Engineer: A proline in a target loop sits where the binder's CDR1 and CDR3 meet. The target is ADP-dependent NAD(P)H-hydrate dehydratase from Microbacteriaceae, and the binder is a nanobody.

Target sequence: MTDFVPWTPADAADWIAVPAADDDKYSRGVLGVVTGSSAYPGAAVLGVEAALHTGLGMLRYLGPARASDFVLHRRPEAVTSPGRVQAWLLGSGVDPDHLDDETREGFATGASSGLPLVLDAGALSLRDEATGPMVLTPHFRELARASGREVADVAADPGDAARRAAGEWGCTVLVKGHRLSLIHISEPTRRQ

Starting nanobody: EVQLVESGGGLVQPGGSLTLSCAASGSDYPINTMAWYRQAPGKKRELVAGIRTAGRTKYMDSVKGRFTISRDNAKNSVYLQMNSLRAEDTAVYYCAAYVVIVGRGIIFELYWGQGTLVTVSS

Analyst: That is target Pro133, numbering each chain sequentially rather than by an antibody scheme. None of these binders has been made or assayed, so structures and outcomes alike are predictions. Each variant is built on the best design so far, the reference, and compared with it.

Engineer: In CDR3, Leu110 has no steady target contact. Where does L110I stand against the reference?

Analyst: Level in predicted binding. Ile110 reaches target Pro19 without evident benefit, so leucine stays.

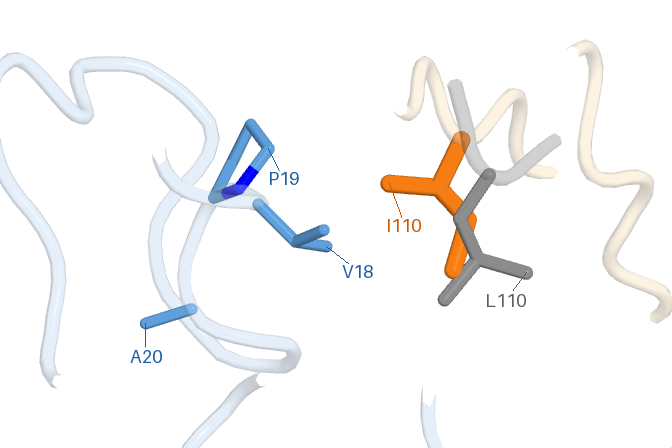
L110I near target Val18, Pro19 and Ala20, with the old side chain gray, the new one orange and target residues blue. Dashes in these pictures mark polar contacts in a single prediction; the text counts only contacts that most of the models share.

Engineer: CDR2's Arg56 hydrogen-bonds to the backbone of target Asp128 and touches Thr131. CDR3's Phe108 lies against target Pro116, Val118, Pro133 and Val135. Is R56N+F108N a stronger binder?

Analyst: No, it is predicted weaker, with no reliable pose. Losing an aromatic ring from a nonpolar patch is a plausible cause, but either replacement could be responsible.

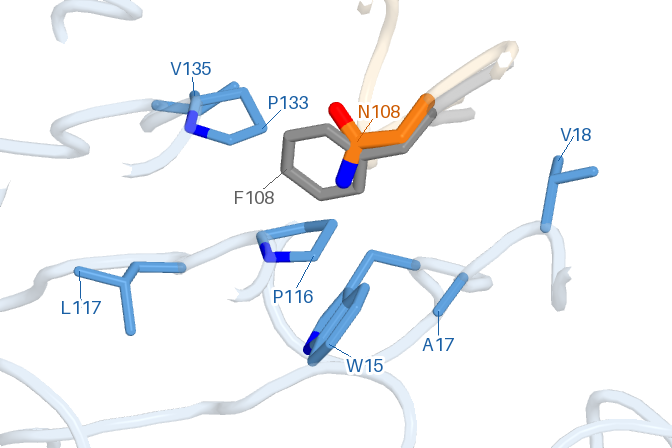
F108N laid onto the earlier design's pose, near target Pro116, Pro133 and Val135.

Engineer: The backbone of CDR3's Gly103 hydrogen-bonds to target Trp7. Is G103L positive, negative or null for affinity?

Analyst: Null, as modelled. Leucine only grazes Trp7, probably burying too little surface to matter.

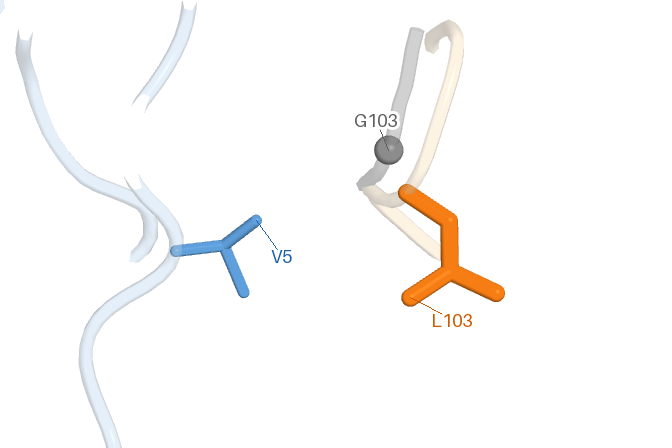
G103L with target Val5.

Engineer: In CDR3, Ile106 rests on target Trp7, Val118 and Val135, while Ile107 has no lasting contact. Where does I106L+I107M fall?

Analyst: Behind the reference, by prediction. Its placement is uncertain, so contacts cannot explain the loss or separate the replacements.

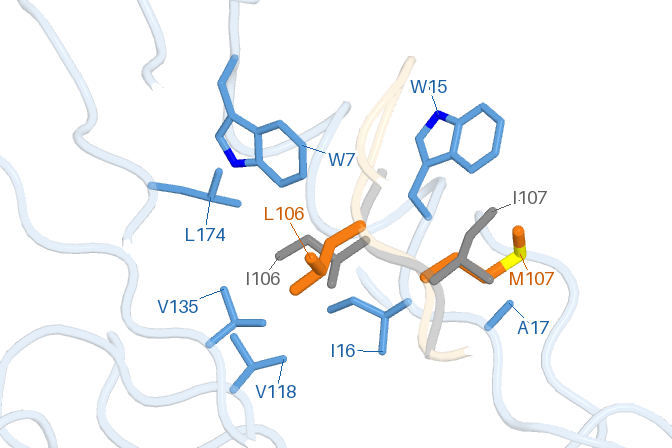
I106L+I107M near target Trp7, Ala17, Val118 and Val135.

Engineer: CDR1's Pro30 sits against target Ser186 and Glu187. Does P30Q bind more strongly?

Analyst: No, it computes as equivalent. Gln30 brushes target Glu187, Pro188 and Arg190 in a shifted pose. Binder Phe108 gains a backbone hydrogen bond with target Ala17 while binder Gly103 loses its own, perhaps an even trade.

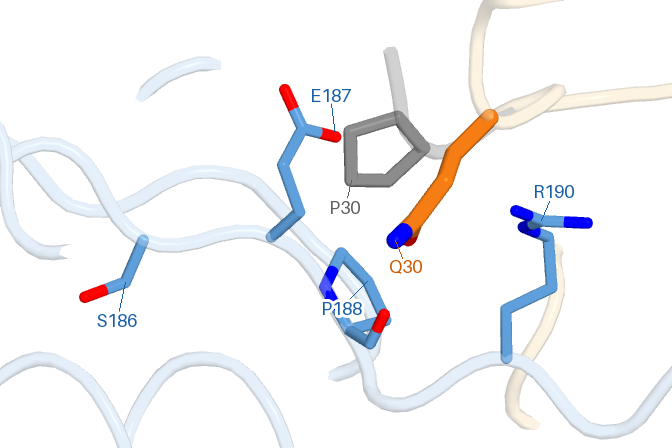
P30Q near target Ser186, Glu187, Pro188 and Arg190.

Engineer: CDR3's Glu109 has no consistent target partner. How would you rate E109M?

Analyst: Most likely null for predicted affinity. The pose moves and some contacts elsewhere lapse, but methionine finds no partner either.

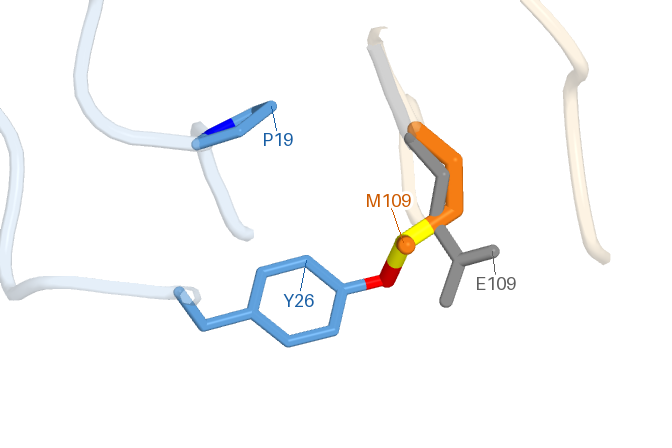
E109M with target Pro19 and Tyr26.

Engineer: CDR3's Tyr98 lies against target Pro116 and Pro133. Where does Y98W stand?

Analyst: Ahead in predicted binding, and it becomes the reference. Trp98 meets the same prolines. Proline rings pair well with aromatic faces, and the broader indole probably covers them better.

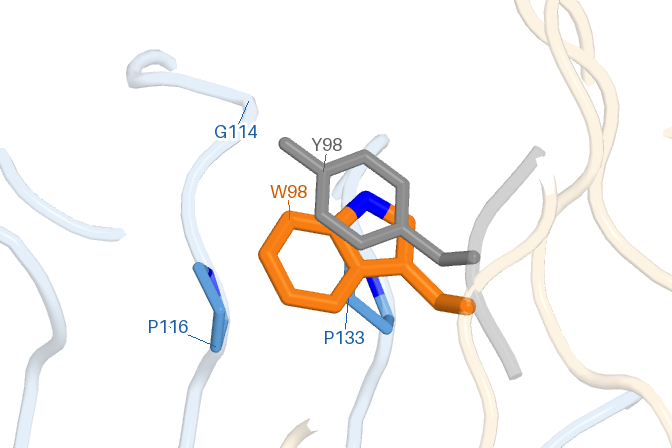
Y98W near target Gly114, Pro116 and Pro133.

Engineer: CDR1's Asn32 touches target Pro133. Is N32Q stronger?

Analyst: Yes, it is predicted to be far stronger, and it is carried forward. Gln32 contacts target Pro133 and Cys171, and hydrogen-bonds to Thr172 and the Met134 backbone. An extra methylene apparently brings the amide within reach of these partners. Binder Arg52 also exchanges bonds to the target backbone at Arg127 and Ala130 for ones at Gly132 and Gly170.

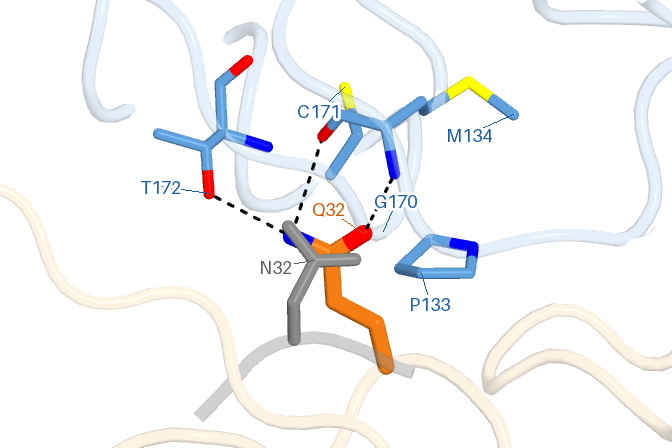
N32Q near target Pro133, Met134, Cys171 and Thr172.

Engineer: Binder Trp98 covers target Pro116 and Pro133, and CDR3's Arg104 skims target Trp7, Asp11 and Asp14. How does W98Y+R104G rate?

Analyst: Negative for expected affinity, so the reference holds. Tyr98 keeps the proline contacts, and Gly104 just brushes target Trp7. The smaller ring is the likely cost, given the earlier comparison at position 98.

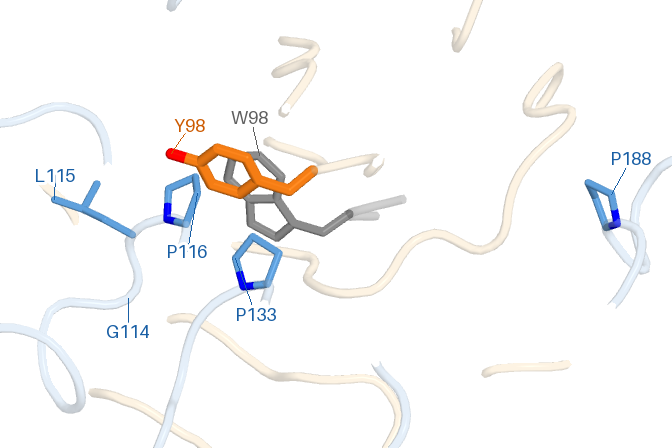
W98Y near target Gly114, Pro116 and Pro133.

Engineer: Where does R104G alone stand, removing that lightly touching arginine?

Analyst: Level, as predicted. Gly104 grazes target Trp7, the pose shifts, and binder Val102 reaches target Ile185. This points to W98Y as the cause of the pair's loss. Arg104 stays.

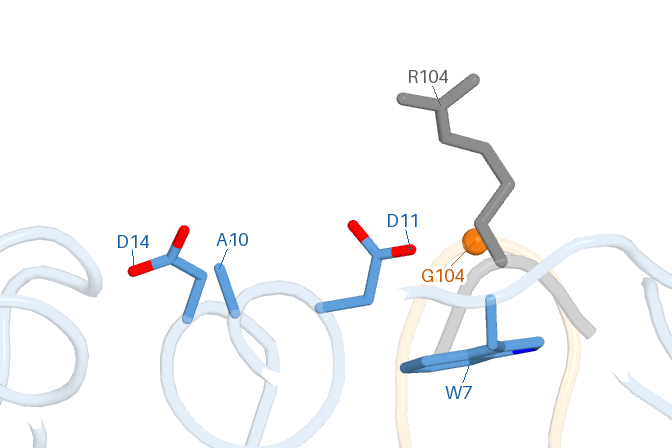
R104G near target Trp7, Asp11 and Asp14.

Engineer: Binder Arg56 bonds to the backbone of target Asp128 and leans on Glu129 and Thr131. Is R56K stronger?

Analyst: No, equivalent in the model. Lys56 keeps only Thr131, while binder Arg52 gains a bond to the target's Trp169 backbone and binder Lys58 meets target Gly114. Those gains, or the retained positive charge, may compensate.

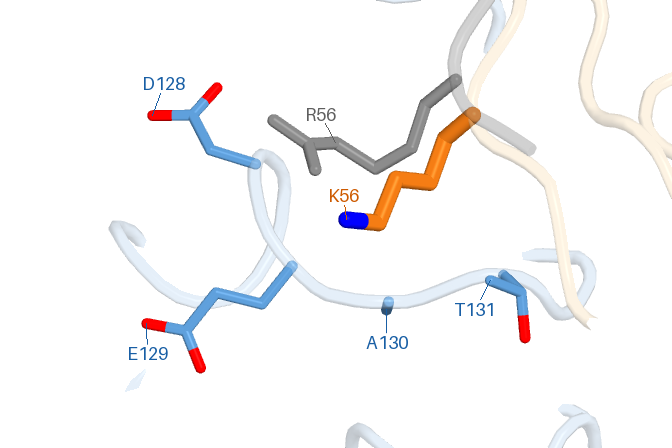
R56K beside target Asp128 through Thr131.

Engineer: Binder Ile107 still lacks a steady contact. What is your rating for I107N?

Analyst: Null for computed affinity. Asn107 scarcely reaches target Ala17, suggesting that this side chain contributes little.

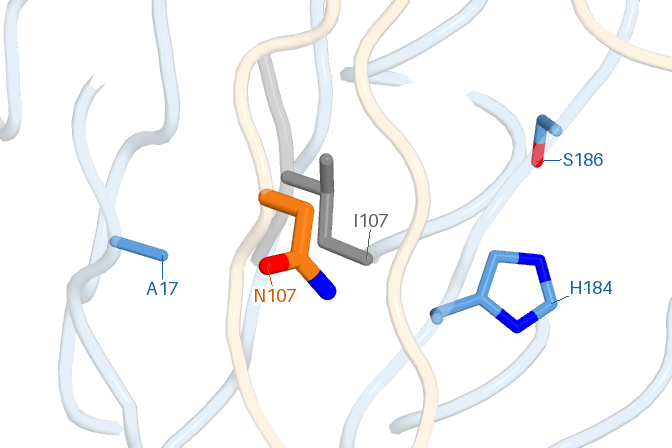
I107N near target Ala17, His184 and Ser186.

Engineer: Binder Ile106 now rests on target Val135 and Leu174. Where does I106S land?

Analyst: Behind the reference in predicted binding. The pose shifts, and Ser106 merely skims target Ala17. A small polar group probably cannot cover that greasy surface. Leucine here was also part of a losing pair, so shape may matter too, though that is unproven.

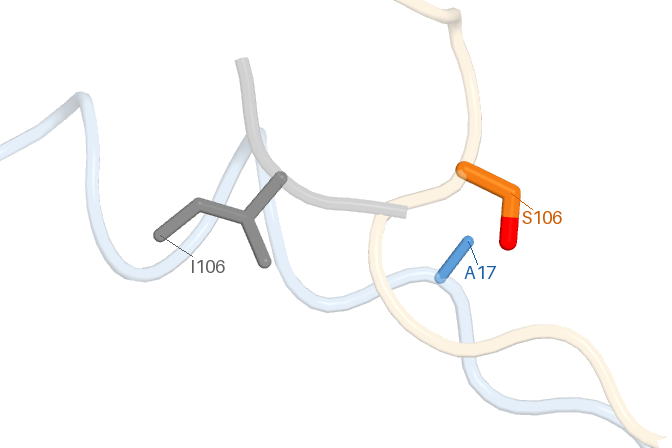
I106S near target Ala17, with the old binder laid onto the new pose.

Engineer: CDR3's Val102 touches target Leu174, and binder Phe108 still covers target Pro116, Val118, Pro133 and Val135. Is V102W+F108Y stronger?

Analyst: No, it is predicted far weaker, and no dependable pose emerges. Tryptophan could crowd the interface, or tyrosine could bury a hydroxyl with no partner. Neither replacement is examined alone.

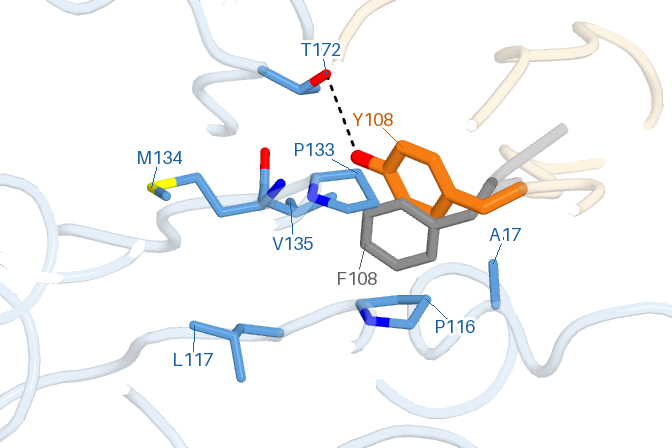
F108Y near target Ala17, Pro116, Pro133 and Val135.

Engineer: CDR1's Thr33 bonds to the backbone of target Thr131. CDR2's Arg52 touches target Thr131 and Met134 and bonds to the Gly132 and Gly170 backbones. How does T33V+R52T rate?

Analyst: Positive for predicted affinity, making it the reference. Val33 lies against target Gly132 and Pro133, and Thr52 against target Thr131. The pose shifts, and binder Arg56 now bonds to the target backbone at Arg127 and Ala130 instead of Asp128. A nonpolar residue beside the proline and a shorter one at 52 may let the loops settle better, but the credit belongs to the pair.

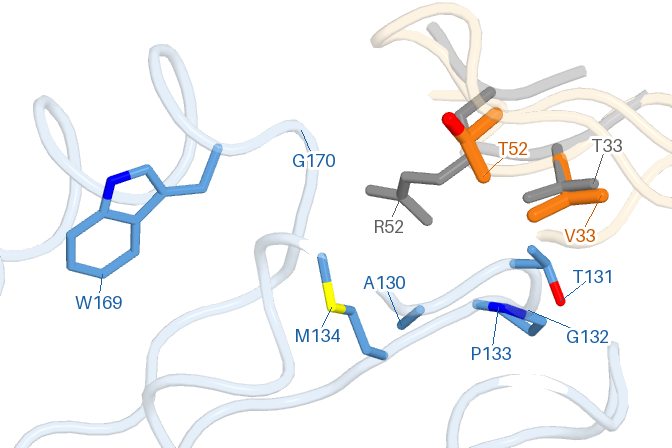
T33V+R52T near target Thr131, Gly132, Pro133 and Gly170.

Engineer: With binder Thr52 resting on target Thr131, where does T52N stand?

Analyst: Level in modelled binding, so threonine stays. Asn52 bonds to the backbones of target Trp169 and Gly170. In the shifted pose, binder Arg56 gains a salt bridge with target Asp128 but loses some packing and its Ala130 bond, so the changes may cancel.

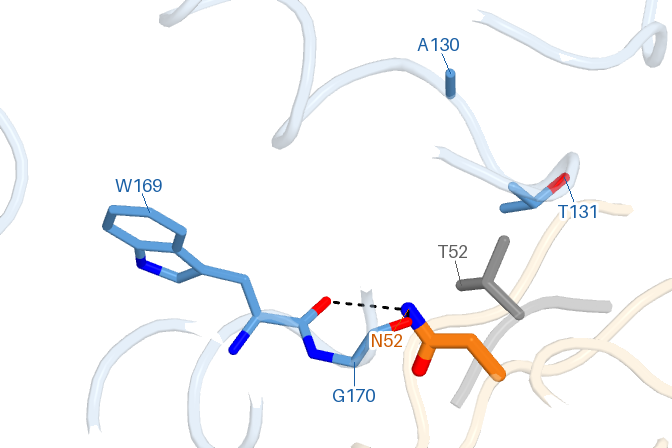
T52N near target Thr131, Trp169 and Gly170.

Engineer: Binder Pro30 now only grazes target Glu187. Is P30M stronger?

Analyst: No, it is expected to be equivalent. Met30 meets target Pro188, and binder Phe108 adds target Ile16, but these contacts bring no clear gain.

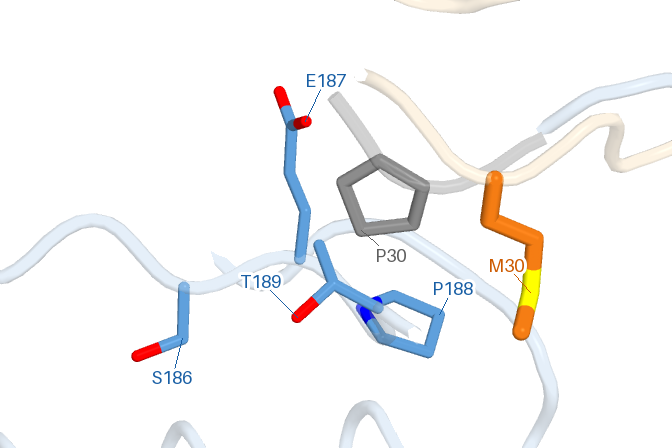
P30M beside target Ser186 through Thr189.

Engineer: Binder Arg104 now lies against target Trp15. How does R104G rate in this setting?

Analyst: Most likely null, by prediction. The Gly104 backbone hydrogen-bonds to target Trp15, perhaps making up for the lost side chain.

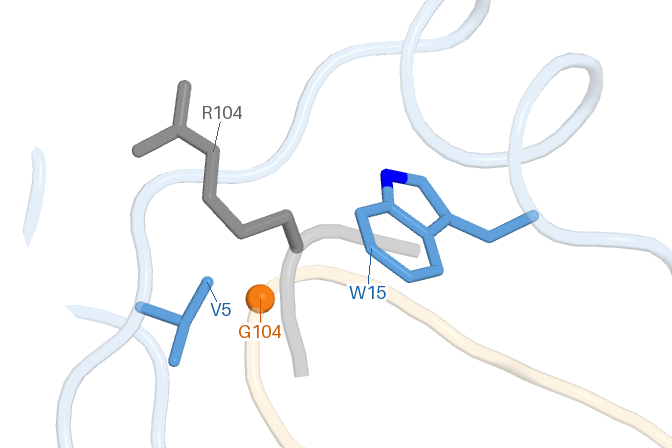
R104G with target Val5 and Trp15.

Engineer: Which design is best overall?

Analyst: The one carrying N32Q+T33V+R52T+Y98W. It is predicted to bind far better than the start, and its interface is modelled with confidence.

Its sequence: EVQLVESGGGLVQPGGSLTLSCAASGSDYPIQVMAWYRQAPGKKRELVAGITTAGRTKYMDSVKGRFTISRDNAKNSVYLQMNSLRAEDTAVYYCAAWVVIVGRGIIFELYWGQGTLVTVSS

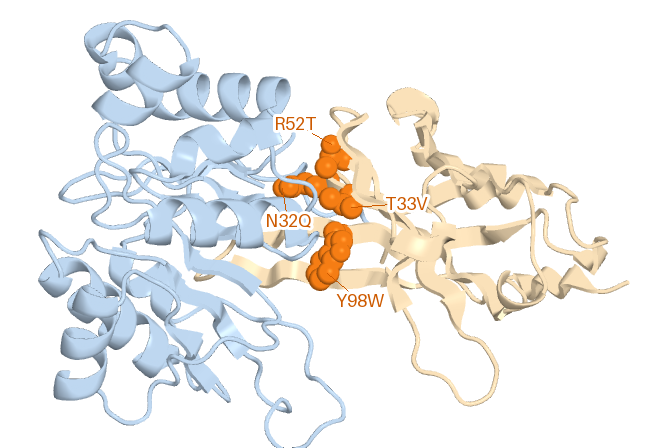
The whole final complex, with the target pale blue, the binder pale orange and the side chains of N32Q+T33V+R52T+Y98W as orange spheres.

Engineer: What does this target want from a binder?

Analyst: The predictions favor nonpolar cover from CDR3: tryptophan at 98 over target Pro116 and Pro133, phenylalanine at 108 against those prolines plus Val118 and Val135, and isoleucine at 106 on target Val135 and Leu174. In CDR1 they strongly favor glutamine at 32, long enough to hydrogen-bond to target Thr172 and the Met134 backbone. Binder Val33 and Thr52 are favored together along target Thr131 to Pro133, with asparagine an equal option at 52.

Binder positions 30, 103, 104, 107, 109 and 110 tolerate the single replacements examined, and 56 accepts lysine. The predictions argue against serine at 106 or a return to the smaller residues at 32 and 98. They also disfavor R56N+F108N, I106L+I107M and especially V102W+F108Y, each of which alters the nonpolar face of CDR3.